# Side-chain swaps in an antibody Fv modelled against a Lachnospiraceae acyltransferase

The target was an acyltransferase from Lachnospiraceae, possibly a single domain of the enzyme. Its site was a surface of short strands and loops, mixing acidic and polar side chains with glycines and hydrophobic residues. All structures and outcomes described here were computed, and none came from an experiment.

Target sequence: MENAAYISPKCFFGSNKMHFGKGTFINYASFFDGSADIWIGGNCNIGMDCRFITGTHLIEDPSRRAGRYIAEPINIGNGCWIGAGVTILPGVTIGDGTVIGAGAVVTSNCENNSIYAGVPAKLIRRID

Starting Fv: VH: QVQLQHSGGGLEQPGGSLRISCAASGFTEGFLYDSWVRQAPGKGLQWVSTIKAILGLTHYADSVRGRFTVSRDTSKNMVYLQMNSLRVEDTALYYCVKKNFDEQFWGQGTLVTVSS VL: DIQMTQSPATLSVSPGETVTLSCRASQSVMNFLAWYRHKAGQAPMILVSGGSTRASGAPARFSGSGYGTEFTLTITSLQSEDFAVYYCLQYMGEHLTFGQGTKVEVK

Residues are numbered sequentially along each chain, not by an antibody convention. Binder positions are marked heavy or light, and all others belong to the target. Each round modified the best design so far, called the reference.

## 1. Light S28Y/M30T

In CDR-L1, light Ser28 hydrogen-bonded to Asp96 and, through its backbone, to Asn112, while light Met30 lay against Gly77, Thr93, Gly95 and Asp96. Modelling of S28Y/M30T indicated greatly impaired binding. No reliable pose emerged. Tyrosine may have been too large for the serine's niche, or threonine too short to cover the methionine's patch.

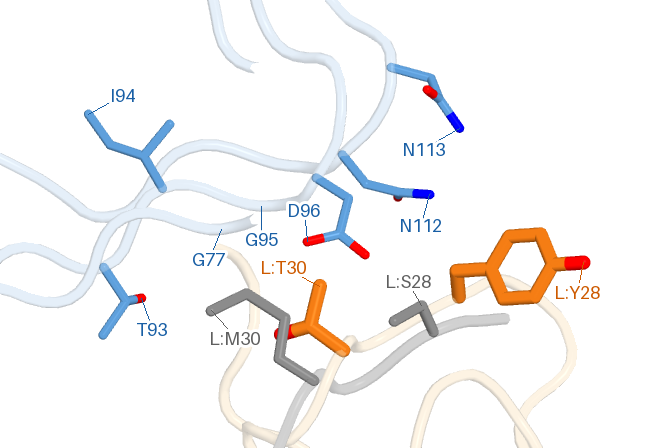
Light S28Y/M30T near target Gly77, Thr93, Asp96 and Asn112, with old side chains gray, new ones orange and target residues blue. The close-ups each come from a single predicted structure, whose polar contacts are dashed; the discussion ignores those that don't recur across predictions.

## 2. Heavy L57V

Heavy Leu57, in CDR-H2, only grazed Thr107 and Ser108. The binder with L57V was predicted to be much weaker than the reference. It could not be placed with confidence, and so slight an original contact did not explain the loss.

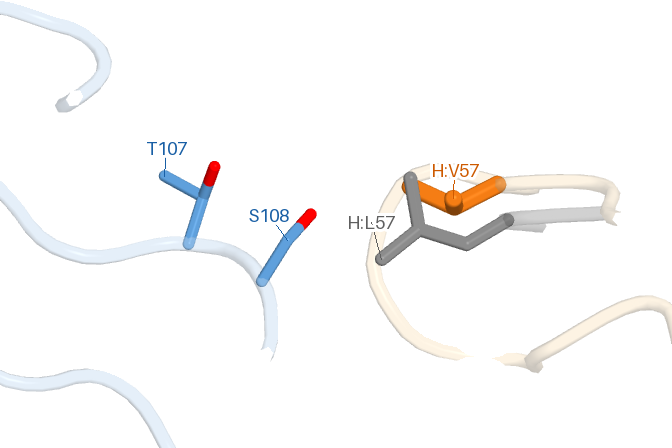
Heavy L57V beside target Thr107 and Ser108.

## 3. Heavy L32K with light M92N/E94L

Heavy Leu32, in CDR-H1, rested on Glu72. In CDR-L3, light Met92 made a backbone hydrogen bond to Asn109, and light Glu94 brushed Ser108 and Asn109. The computed verdict was a severely impaired binder. Although lysine might have paired with Glu72, no dependable complex was obtained, and no single swap could be blamed.

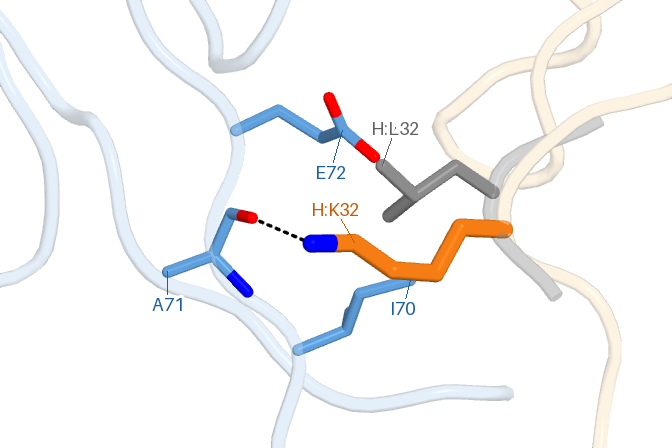
Heavy L32K near target Ile70, Ala71 and Glu72.

## 4. Light M92S

This round changed only light Met92, whose backbone bonded to Asn109. When introduced into the binder, M92S sharply reduced predicted binding. The pose became uncertain. Serine can make the same backbone bond, so the methionine side chain perhaps helped to hold the loop in shape.

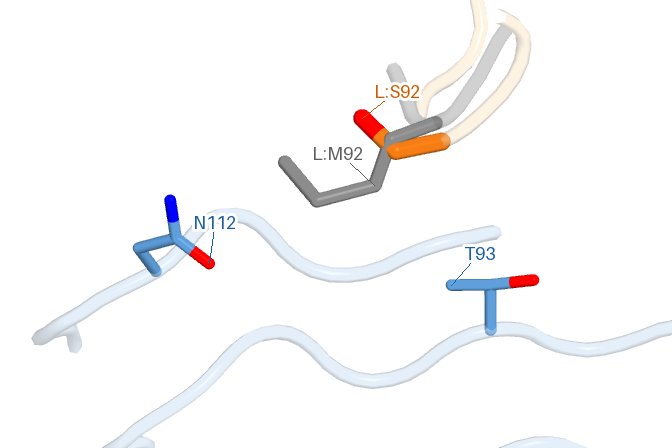
Light M92S near target Thr93 and Asn112.

## 5. Light S28R

Arginine replaced light Ser28, the partner of Asp96 and Asn112. S28R was expected to make the Fv bind worse. A salt bridge to Asp96 was conceivable, but no trustworthy pose supported one. As with tyrosine, a large side chain may have fitted poorly where a small hydroxyl had served.

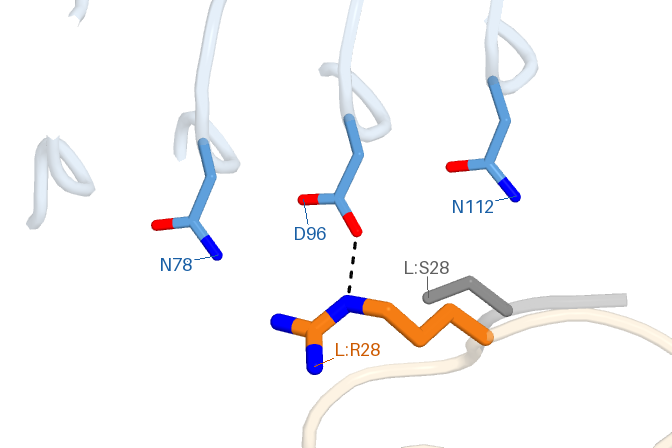
Light S28R near target Asn78, Asp96 and Asn112.

## 6. Heavy L57F

Heavy Leu57, at the fringe of Thr107 and Ser108, became phenylalanine. The model reported strongly impaired binding. Again the placement was unresolved. Since both smaller and larger hydrophobic residues had fared badly, leucine's particular shape may have supported CDR-H2.

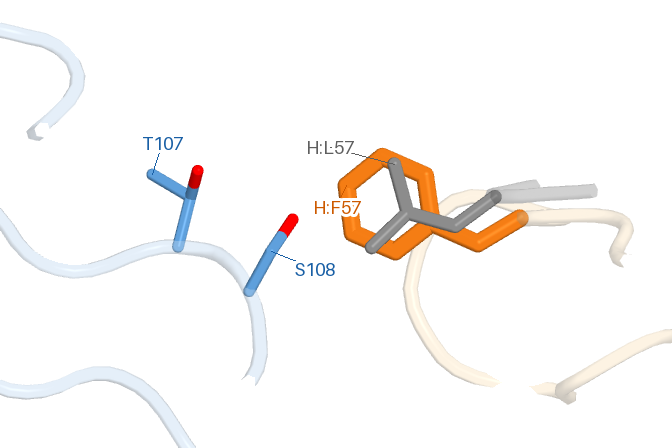
Heavy L57F beside target Thr107 and Ser108.

## 7. Light M30Y

Light Met30, which covered Gly77, Thr93, Gly95 and Asp96, was exchanged for tyrosine. This binder was predicted to be far weaker than the reference. It had no convincing pose. Glycines leave the target backbone exposed, and flexible methionine probably followed that surface better than a rigid ring.

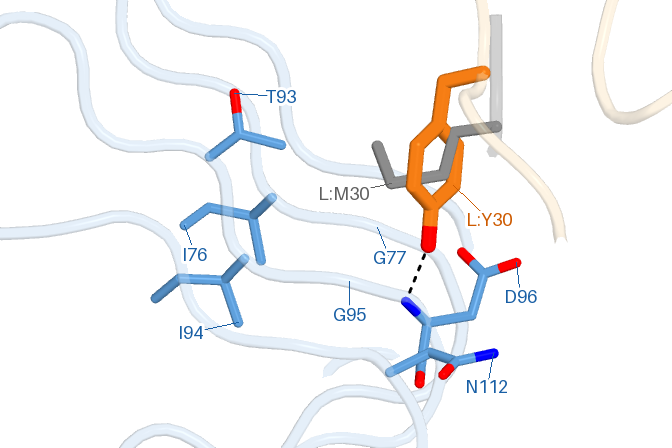
Light M30Y near target Gly77, Thr93, Gly95 and Asp96.

## 8. Heavy N100G/F101G

Neither heavy Asn100 nor heavy Phe101, both in CDR-H3, touched the target consistently. The computed verdict on N100G/F101G was an improved binder, and it became the reference. The glycines made no stable contact either, leaving the gain unexplained by direct interactions. Reduced bulk or greater flexibility may have eased the approach of neighbouring loops.

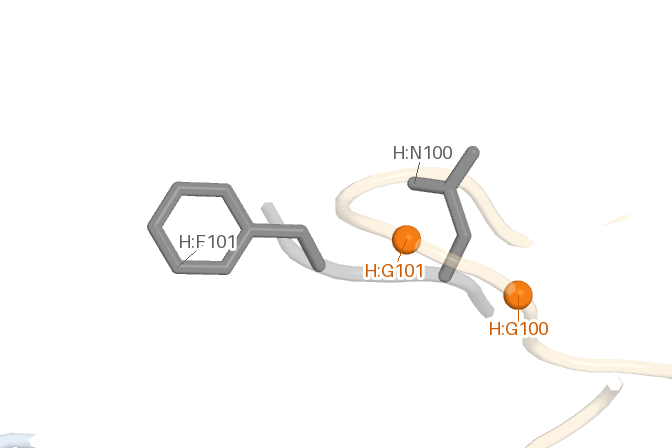
Heavy N100G/F101G, with no target residue close enough to be drawn.

## 9. Heavy L32T with light E94Y

In the new reference, heavy Leu32 lay against Ile70 and Glu72, and light Glu94 skimmed Ser108 and Asn109. Introduced together, the swaps lowered predicted binding.

Heavy Thr32 kept the packing and added a hydrogen bond to Glu72, whereas light Tyr94 made no lasting contact. Elsewhere, heavy Thr74 met Glu60, heavy Asn77 bonded to Arg68 and heavy Lys99 formed a salt bridge with Glu72, but light Gln27 lost its bond to Asn112. The heavy-chain gains may not have offset the light-chain losses, though neither swap was isolated.

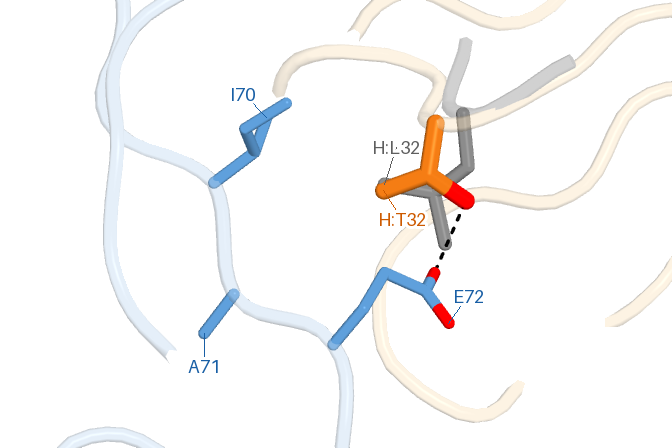
Heavy L32T near target Ile70, Ala71 and Glu72.

## 10. Heavy I54R

Heavy Ile54, in CDR-H2, packed against Thr56 and Pro90. I54R was expected to make the Fv bind less well. Arginine contacted Leu89 and Pro90 and hydrogen-bonded to the backbones of Pro90 and Thr107. However, heavy Leu55 left Thr107 and light Met30 left Thr93. The new bonds may not have repaid the cost of placing a charge on a largely nonpolar patch.

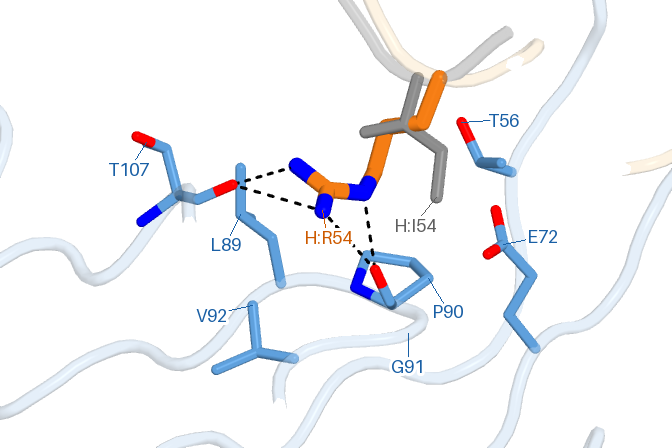
Heavy I54R near target Thr56, Leu89, Pro90 and Thr107.

## 11. Heavy I54L with light S28V

These swaps altered heavy Ile54, on Thr56 and Pro90, and light Ser28, bonded to Asp96 and Asn112. Modelling indicated impaired binding.

Heavy Leu54 settled on Leu89 and Pro90, giving up Thr56 as arginine had. Light Val28 retained the backbone bond to Asn112 but lacked a hydroxyl for Asp96, and light Met30 slipped off Thr93. The missing Asp96 bond was a plausible cause, although either swap could have contributed.

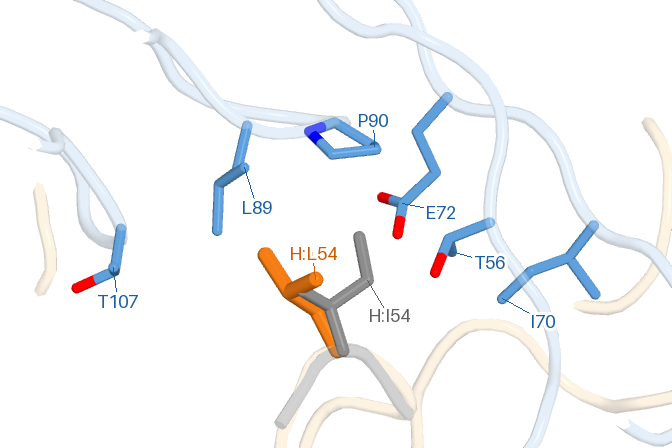
Heavy I54L near target Thr56, Leu89 and Pro90.

## 12. Light E94I

Light Glu94 had only marginal contact with Ser108 and Asn109. The binder with E94I was predicted to be comparable to the reference, which was retained. Isoleucine packed against Asn109 and heavy Ile54 reached Leu89, while light Met30 again lost Thr93. These changes may have cancelled, and the acidic charge appeared dispensable in this background.

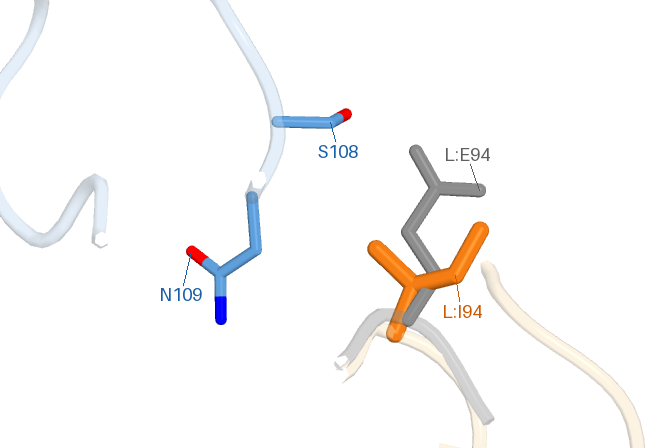
Light E94I beside target Ser108 and Asn109.

## 13. Light G93L

Light Gly93, in CDR-L3, scarcely reached Asn109. The computed verdict on G93L was a greatly improved binder, which became the reference.

Leucine packed against Glu111, presumably along the nonpolar stem of its side chain. Light Glu94 now rested on Asn109 and bonded to its backbone, and heavy Thr74 met Glu60. Replacing glycine probably both filled unused space and steadied the loop.

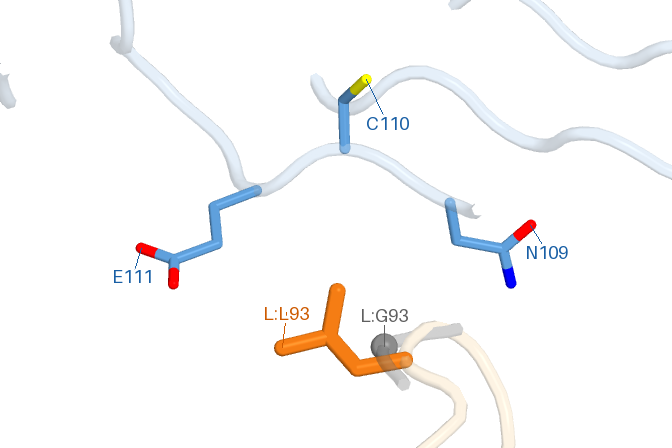
Light G93L near target Asn109, Cys110 and Glu111.

## 14. Heavy Y33R/K99R with light N31R

Heavy Tyr33 (CDR-H1) and light Asn31 (CDR-L1) had no persistent target contacts, while heavy Lys99 (CDR-H3) formed a salt bridge with Glu72. Introduced together, the three arginines improved predicted binding and were kept.

Heavy Arg33 hydrogen-bonded to Asn109 and the Gly91 backbone. Heavy Arg99 only grazed Glu72, and light Arg31 only grazed Asn75. In addition, heavy Lys52 bonded to Ser108 and the Thr107 backbone, and the backbone of heavy Gly101 bonded to Glu72. This polar network may have outweighed the lost salt bridge, but the credit could not be divided among the swaps.

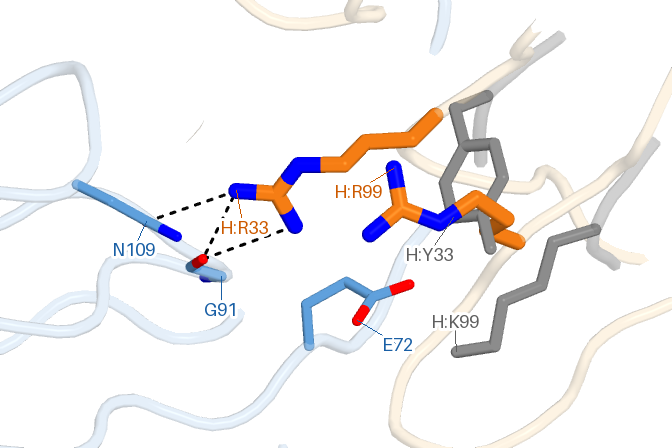
Heavy Y33R/K99R near target Glu72, Gly91 and Asn109.

## The final design and the target's preferences

The best design carried heavy Y33R/K99R/N100G/F101G and light N31R/G93L. It was predicted to bind far better than the starting Fv, with a confidently modelled interface.

Final Fv: VH: QVQLQHSGGGLEQPGGSLRISCAASGFTEGFLRDSWVRQAPGKGLQWVSTIKAILGLTHYADSVRGRFTVSRDTSKNMVYLQMNSLRVEDTALYYCVKRGGDEQFWGQGTLVTVSS VL: DIQMTQSPATLSVSPGETVTLSCRASQSVMRFLAWYRHKAGQAPMILVSGGSTRASGAPARFSGSGYGTEFTLTITSLQSEDFAVYYCLQYMLEHLTFGQGTKVEVK

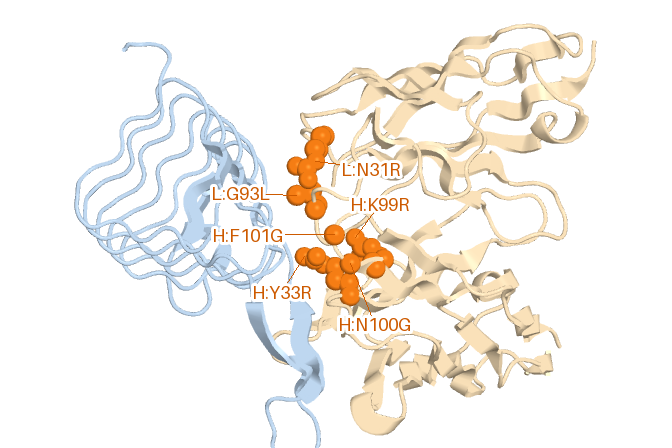
The final complex, with the target pale blue, the binder pale orange and side chains that differ from the start shown as orange spheres.

On the light chain, the predictions favored a small hydroxyl at position 28 for Asp96, flexible methionine at 30 over Gly77 and Thr93, methionine at 92 and, most clearly, leucine at 93 against Glu111. Light Gln27 on Asn112 and light Phe32 on Asn75 and Thr93 completed this face but were never varied. Light position 94 accepted glutamate or isoleucine, at least beside light Gly93.

On the heavy chain, they favored keeping leucine at 32 over Ile70, Glu72 and Gly91, isoleucine at 54 by Leu89, and leucine at 57. The best model also had glycines at 100 and 101, and long hydrogen-bond donors at 33 and 52 reaching Gly91 and Thr107 to Asn109. Heavy Gly30 bonded to the Tyr69 backbone, while framework residues heavy Thr74 and Asn77 engaged Arg68.

The predictions argued against bulk at light 28, a ring at light 30, serine at light 92, arginine at heavy 54 and resizing heavy 57. Extra hydrogen bonds did not by themselves ensure better modelled binding, and the swaps that were kept lay mostly at positions that had previously made little or no contact.